# Mutational analysis of a nanobody designed against a bacterial DUF2531 family protein

The target was a DUF2531 family protein from Bacteria, with the sequence: MTLLSSLLLTVALTGQASPPTPDPVVNDAVSVCQQFVHVRLGNAVKPDEIRVQPVPKRAGEWLVDGKIKGPEGPLLFACLLRQGERWELLNFSLWAPQPLNSA

The starting binder was a nanobody, numbered sequentially along its chain: AVQLQASGGGFVQPGGSLRLSCAASGFTFGIDIMGWFRQAPGKEREFVSYIILIVGRTYYADSVKGRFTISRDNSKNTVYLQMNSLRAEDTATYYCAKIDFNGVDGSINGKIYWGQGTQVTVSS

Structure prediction before any mutation:
Amino acid sequence: MTLLSSLLLTVALTGQASPPTPDPVVNDAVSVCQQFVHVRLGNAVKPDEIRVQPVPKRAGEWLVDGKIKGPEGPLLFACLLRQGERWELLNFSLWAPQPLNSA
Amino acid sequence: AVQLQASGGGFVQPGGSLRLSCAASGFTFGIDIMGWFRQAPGKEREFVSYIILIVGRTYYADSVKGRFTISRDNSKNTVYLQMNSLRAEDTATYYCAKIDFNGVDGSINGKIYWGQGTQVTVSS
Repeated sequence: MTLLSSLLLTVALTGQASPPTPDPVVNDAVSVCQQFVHVRLGNAVKPDEIRVQPVPKRAGEWLVDGKIKGPEGPLLFACLLRQGERWELLNFSLWAPQPLNSA
Repeated sequence: AVQLQASGGGFVQPGGSLRLSCAASGFTFGIDIMGWFRQAPGKEREFVSYIILIVGRTYYADSVKGRFTISRDNSKNTVYLQMNSLRAEDTATYYCAKIDFNGVDGSINGKIYWGQGTQVTVSS
């Protein structure tokens, strides 16, 4: 009884309080996407709120998305990447939530 | 050719709900960004919501957060906007949009494809 109670408390604190160490693949995808963001926008931009997720049913493909603070409000970006010995950028999107010229 | 067909608008009382649909064709759902905009008479078209189709990642204007939900059904090539707790200020023509970017060319907000509008009127 006593050991079970202590074990449950330890498991609850460990399992729910700490996020897991990021997967090396996740770190690589973030780094590659940030490199493309910097190529596009310059090294001074500071991407924020970066998220990474695998693409459902497309093994080896990853989406990285995030925000960049701009003078007229946030810009959003997304990288579609294929994992490999050299990561491949399959697509890159950059947009403002409120477009200035809605033609 | 990209084609977007919005539907589901109508007349509703304050506090009511509507669901808009946008049937899409002429491209394969992928990294495409689709969304909803609205325009009231005499005002500029304003952003409502976006979704990144391939993963379902969503974005909302502050004025609609908690009340509106964008979703997609990739098997039906359709994007939805569920509008709850509607208010008079939500009255507008609602437009479905697709954003088609090649961000490596230096452009922000590349080509935007617009659907036909669907009217939403919220009045007692």

All structures and binding outcomes described here were predicted by computer, and none was measured.

(1) The first step, Y50F+N109H, was predicted to bind far worse than the starting design. Binder Tyr50 in CDR2 had rested on target Trp95 and Pro97 and hydrogen-bonded to the Pro97 backbone. Binder Asn109 in CDR3 had touched target Trp95 and Pro99 and bonded to the backbone of Leu94 and Ala96. Phenylalanine lacks the hydroxyl and histidine is bulkier than asparagine, so either could have disturbed these bonds, but the mutant could not be placed reliably on the target.

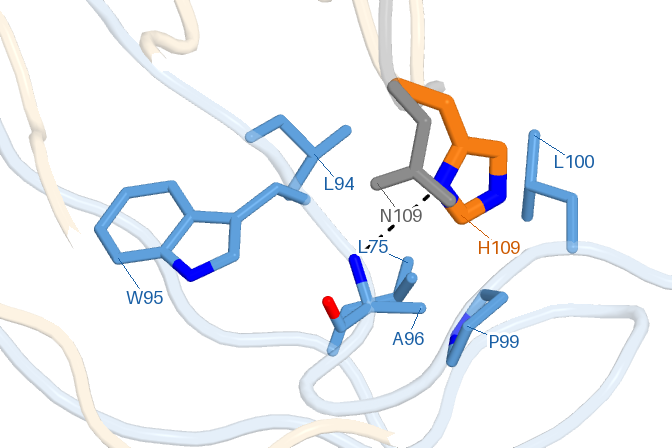
N109H, with the old side chain in gray, the new one in orange, and target Leu94, Trp95, Ala96 and Pro99 among the residues in blue. Dashes in these pictures mark polar contacts in a single prediction; only those that persist from model to model count as bonds in the text.

(2) S107P in CDR3 was predicted to bind better and became the best design so far. The serine had only grazed target Arg40 and Leu94, and the proline likewise only grazed Arg40, but binder Val104 gained a backbone hydrogen bond to that arginine. Since proline restricts the backbone, it may have helped by holding the loop in a suitable shape.

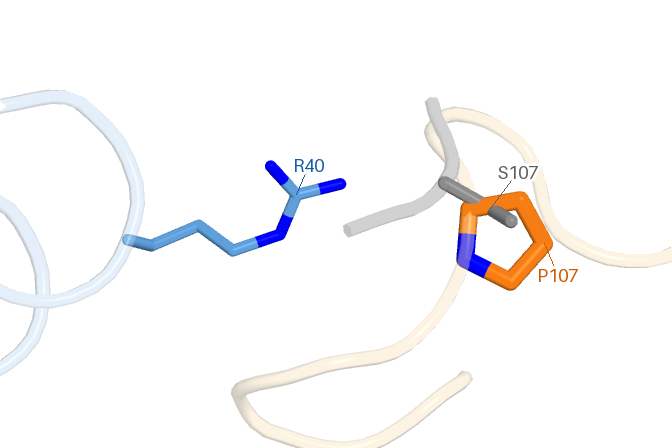
S107P beside target Arg40.

(3) Added to this design, V55I+I108R made predicted binding far worse and was discarded. Binder Val55 in CDR2 had fitted against target Gln53, Val55 and Leu63, and binder Ile108 in CDR3 against target Leu75, Leu94 and Trp95. No dependable complex emerged. A charge on the hydrophobic patch at position 108, or crowding at position 55, could have been responsible.

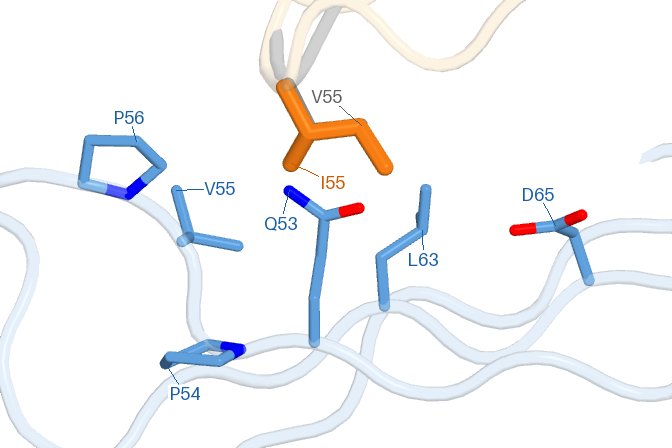
V55I near target Gln53, Val55 and Leu63.

(4) With I33F in CDR1, the nanobody was predicted to bind worse, and isoleucine was retained. The phenylalanine kept the contact with target Trp95 and also reached Ser93. However, binder Tyr50 lost its hydrogen bond to target Pro97, and binder Ile112 left target Pro99, suggesting that the larger ring was accommodated at its neighbors' expense.

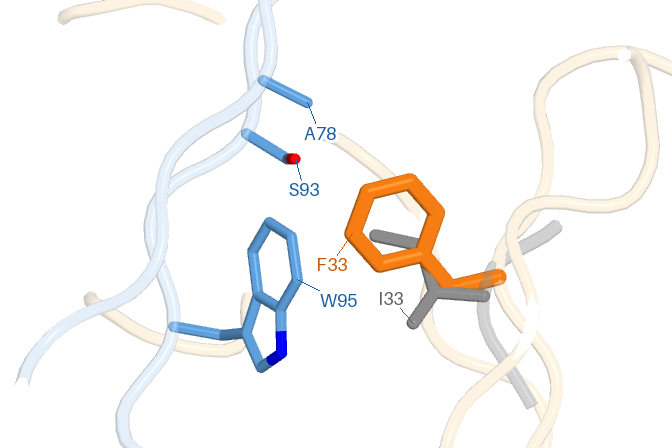
I33F with target Ala78, Ser93 and Trp95.

(5) R57W+N109I was predicted to bind far worse and was not kept. In CDR2, tryptophan spread over more of the target and hydrogen-bonded to its Gln53, but could not replace the salt bridge from binder Arg57 to target Asp65. Binder Ile109 merely leaned on target Leu94, without the asparagine's bonds to Leu94 and Ala96. Bonds to target Pro97 and Gln98 also disappeared, while CDR3 gained others to Asn91 and Ser93. The new contacts apparently did not compensate for the original polar ones.

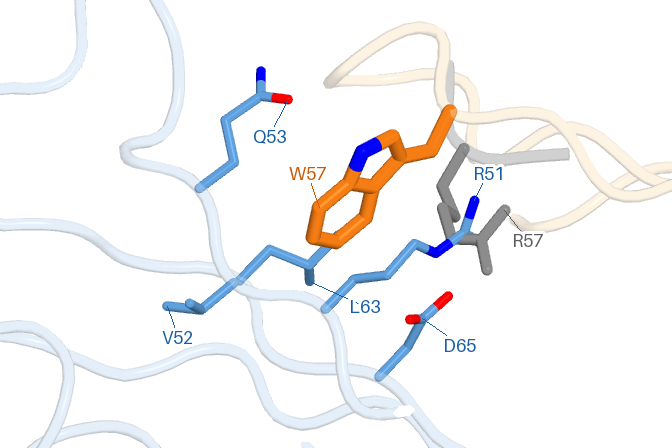
R57W among target Arg51, Gln53, Leu63 and Asp65.

(6) For Y50K+N109L, the prediction was far worse binding, and the pair was dropped. Lysine removed the ring that had covered target Trp95 and Pro97, and leucine removed the amide beside the target Ala96 backbone. The resulting arrangement was too uncertain to interpret. As in steps 1 and 5, a large decline accompanied the loss of binder Asn109, although a second mutation was present each time.

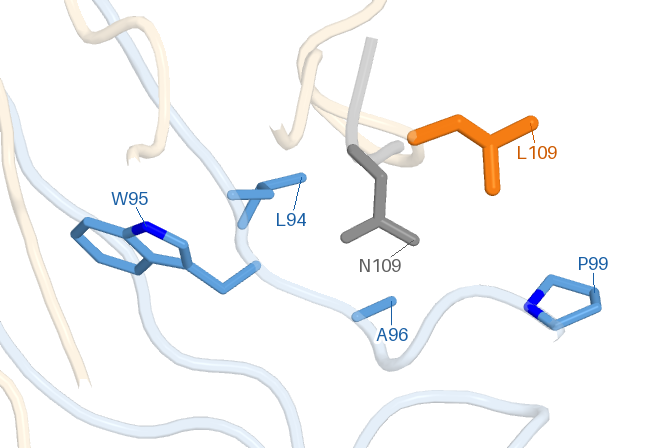
N109L beside target Leu94, Trp95, Ala96 and Pro99.

(7) The CDR3 pair D105N+G106S was predicted to bind better and was carried forward with S107P. Neither position changed its own contacts: residue 105 still brushed target Arg40, and residue 106 kept its backbone hydrogen bond to it. Nearby, binder Phe101 gained contact with target Leu94, and binder Gly103 and Val104 engaged target Asn91, although binder Ile108 left target Trp95. Removing a charge or replacing a flexible glycine may have resettled the loop, but the two effects were not separated.

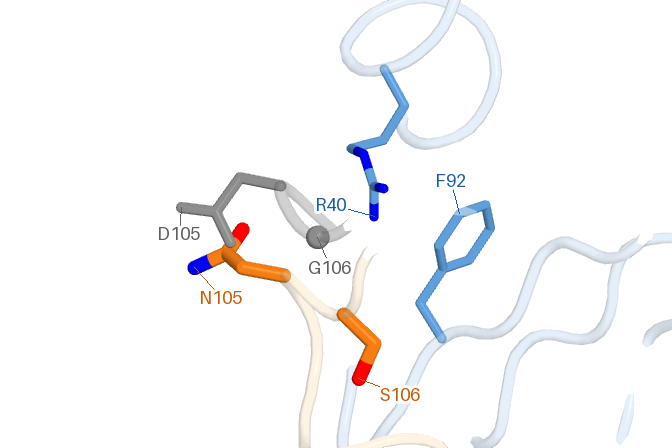
D105N+G106S with target Arg40 and Phe92.

(8) R57L alone was predicted to bind far worse than the best design so far and was rejected. Leucine still touched target Arg51 and Asp65 and added Gln53, but the salt bridge to Asp65 was gone. Binder Val55 also lost target Gln53, and binder Gly103 its bond to target Asn91. The arginine's charge pairing therefore seemed to outweigh any repulsion from the nearby target Arg51.

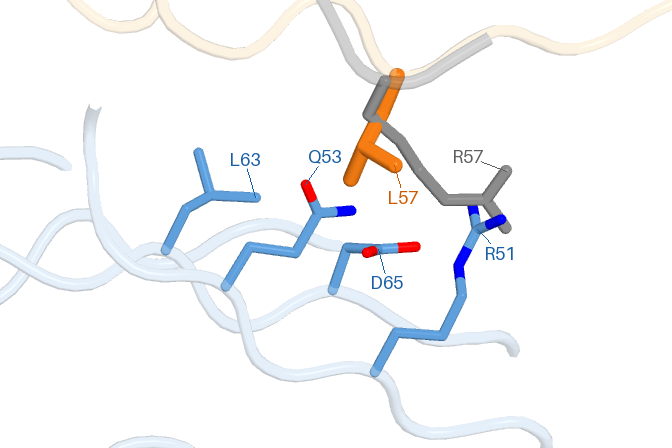
R57L among target Arg51, Gln53, Leu63 and Asp65.

(9) Predicted binding was worse with I54G+Y59F, both in CDR2, and neither was retained. Binder Ile54 had lain against target Val55 and Arg58, whereas glycine scarcely reached Pro56. Binder Phe59 stayed on target Leu76 but lost the tyrosine's contact with Trp95 and, having no hydroxyl, its hydrogen bond to Asp65. Other contacts shifted in both directions, and either mutation could have caused the decline.

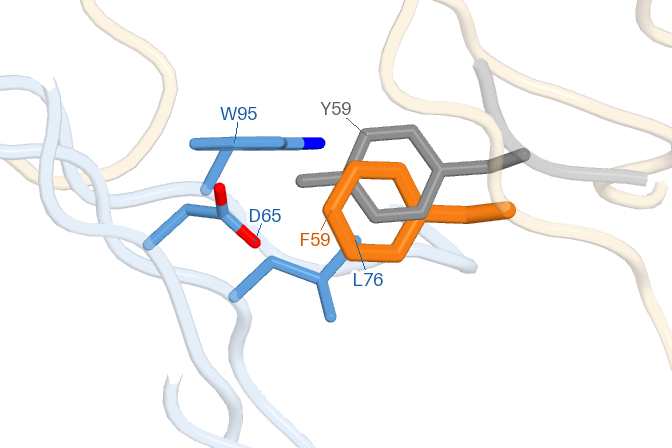
Y59F with target Asp65, Leu76 and Trp95.

(10) F29D+I99L was predicted to bind better and joined the best design so far. In CDR1, binder Phe29 had hardly met target Arg58, while Asp29 formed a backbone hydrogen bond to it and brought a complementary charge. In CDR3, Leu99 settled against target Trp95, which isoleucine had only skimmed, perhaps because leucine branches farther from the backbone. Binder Ile31, Ile52 and Val104 gained contacts with target Cys79, Trp95 and Phe92, respectively, though binder Gly103 lost its bond to target Asn91. The benefit could not be assigned to either mutation alone.

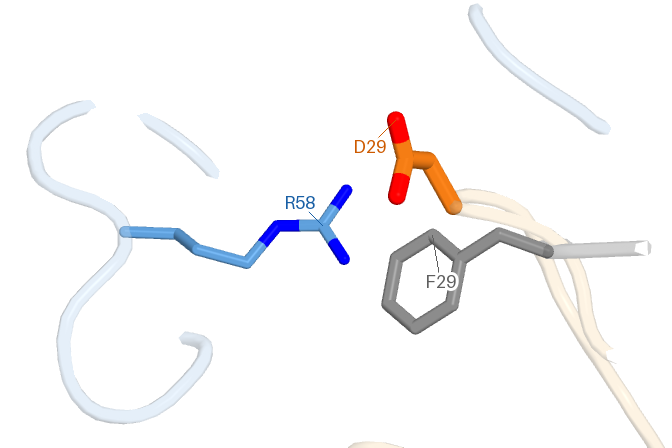
F29D beside target Arg58.

(11) I31L in CDR1 left predicted binding about the same and was not adopted. Leucine kept target Ala78, Asn91 and Ser93, gave up Leu63, Cys79 and Leu80, and picked up Phe92. Binder Phe101 and Gly103 meanwhile gained backbone hydrogen bonds to target Asn91, so the gains and losses may have balanced.

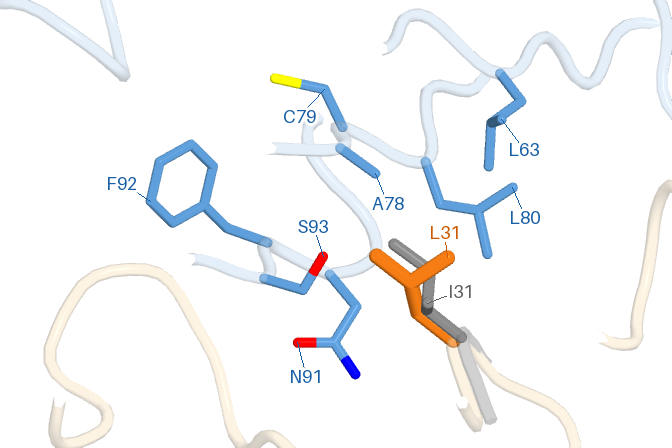
I31L among target Leu63, Ala78, Cys79, Leu80, Asn91, Phe92 and Ser93.

(12) The design carrying S106W+I112L, both in CDR3, was predicted to bind worse and was set aside. Tryptophan preserved the backbone hydrogen bond to target Arg40 but found no additional partner for its large ring. Leucine at 112 lost the isoleucine's contact with target Pro99. Either the unused bulk or the lost contact might have been costly.

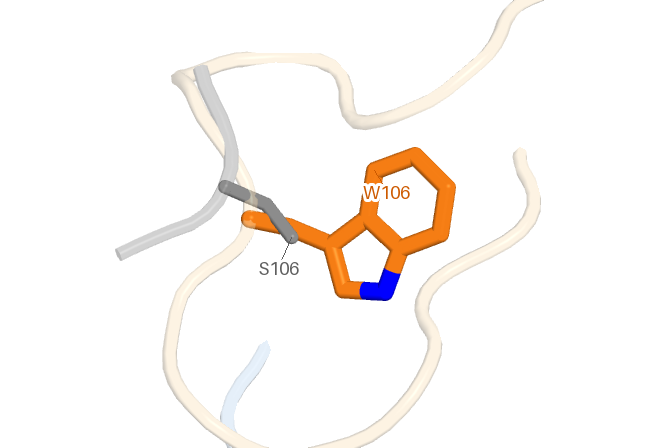
S106W, with no target residue near enough to be drawn.

(13) Y50M+I112L was predicted to bind about as well as the best design so far, which remained in place. Methionine made only marginal contact with target Trp95 and lacked the tyrosine's bond to Pro97, while binder residue 112 moved from target Pro99 to Leu100. Framework Arg45 and Phe47 lost their backbone bonds to target Gln98, but binder Ile31, Phe101 and Gly103 gained bonds to target Asn91. Binder Tyr50 thus appeared replaceable here, which strengthened the case against the Asn109 mutations in steps 1 and 6.

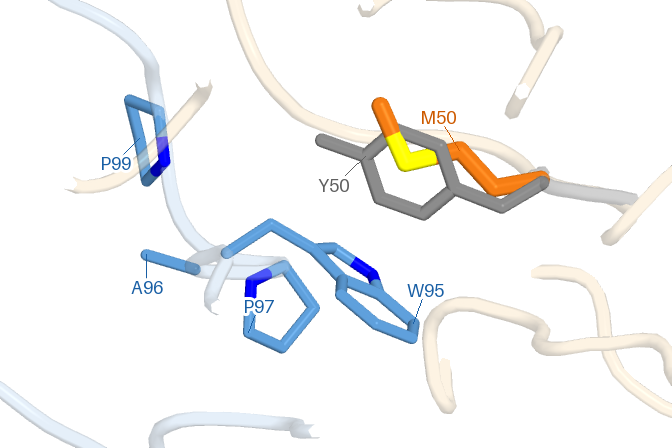
Y50M with target Trp95, Ala96, Pro97 and Pro99.

(14) I33M+S106R gave far worse predicted binding and was discarded. Methionine still lay on target Trp95 and arginine kept the backbone bond to target Arg40, but binder Arg45 and Phe47 lost their bonds to target Gln98. The same loss had been tolerated in step 13, so the contacts did not explain the size of the decline. Repulsion between the new arginine and target Arg40, or a poorer fit at position 33, remained possible.

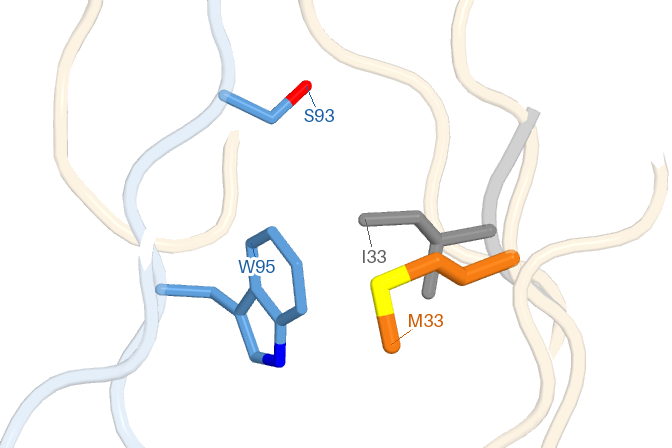
I33M beside target Ser93 and Trp95.

(15) V55Y+N109L was predicted to bind far worse and was not carried forward. No trustworthy binding geometry was obtained. Tyrosine may have been too large for the valine's place against target Gln53, Val55 and Leu63, and the leucine side chain could not hydrogen-bond to the target Ala96 backbone as asparagine can.

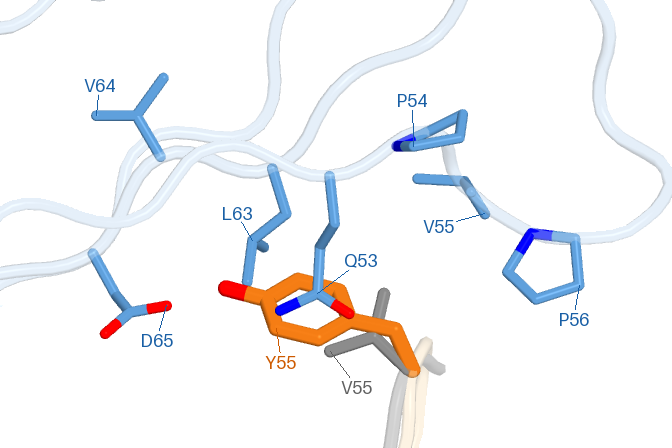
V55Y, laid onto the earlier design's pose, near target Gln53, Val55 and Leu63.

(16) With I33F+V55S, binding was predicted to be far worse, and the best design so far was unchanged. The nanobody's position on the target became uncertain. Phenylalanine enlarged the side chain on target Trp95, while serine put a small polar group where valine had met target Val55 and Leu63. I33F alone had cost less in step 4, which suggested that serine added to the damage, although that step used an earlier design.

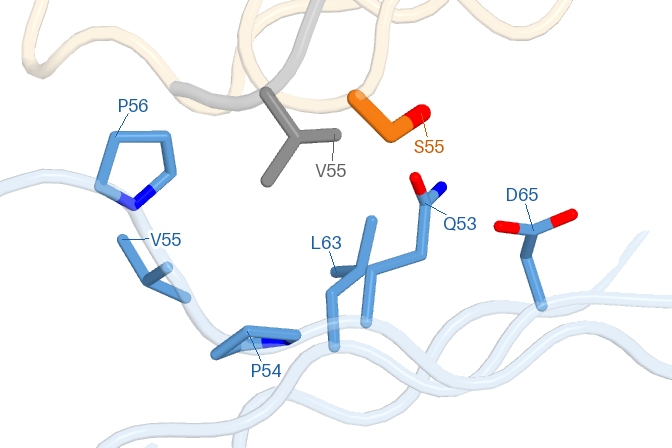
V55S near target Gln53, Val55 and Leu63.

(17) Y50W+I108W made little difference to predicted binding and was not adopted. Binder Trp50 preserved the contact with target Trp95 and the hydrogen bond to the Pro97 backbone. Binder Trp108 kept target Leu75 but exchanged Leu94 and Trp95 for Gly70, Pro71 and Glu72. This new surface may have offset the loss of the bonds from binder Val104 and Ser106 to target Arg40.

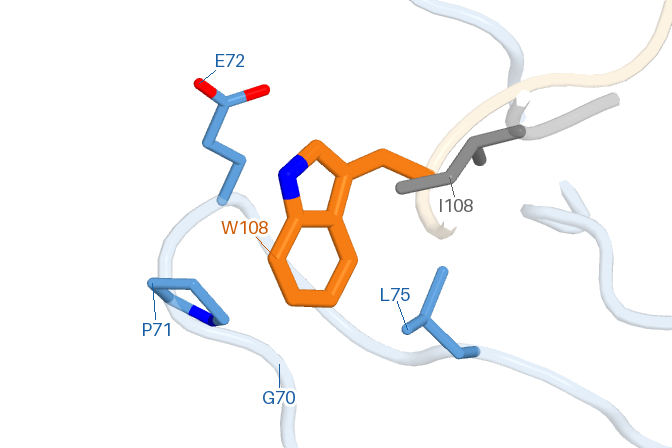
I108W, with the old binder laid onto the new pose, beside target Gly70, Pro71, Glu72 and Leu75.

The best design overall came from step 10 and carried F29D+I99L+D105N+G106S+S107P. Its interface was modelled with confidence, and it was predicted to bind far better than the starting nanobody.

Its sequence was: AVQLQASGGGFVQPGGSLRLSCAASGFTDGIDIMGWFRQAPGKEREFVSYIILIVGRTYYADSVKGRFTISRDNSKNTVYLQMNSLRAEDTATYYCAKLDFNGVNSPINGKIYWGQGTQVTVSS

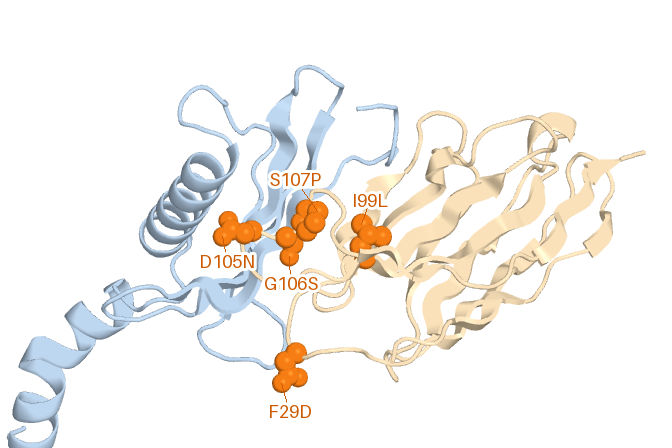
The final complex, with the target in pale blue, the binder in pale orange and the side chains that differ from the start as orange spheres.

Overall, the predictions favored a binder that covered the target segment from Leu94 to Pro99 with hydrophobic side chains and hydrogen-bonded to its backbone. Target Trp95 was central, surrounded by binder Ile33, Tyr50, Ile52, Tyr59, Leu99, Phe101, Ile108 and Asn109, while framework Phe37, Arg45 and Phe47 held the following target loop. The clearest preferences, each isolated by a single mutation, were for arginine over leucine at binder position 57, opposite target Asp65, and isoleucine over phenylalanine at 33. Asparagine at 109 and a compact valine at 55 also appeared important, since every replacement accompanied far worse predicted binding, though always in a double mutant.

At the edges of the site, the predictions favored binder Pro107 and the Asn105 and Ser106 pair near target Arg40, and binder Asp29 near target Arg58 in combination with binder Leu99. They tolerated leucine at binder position 31 and, in the pairs tested, methionine or tryptophan at 50 and tryptophan at 108. On the less certain evidence of paired mutations, they argued against arginine at 108, bulky residues at 106, and removing the side chain at 54 together with the hydroxyl at 59.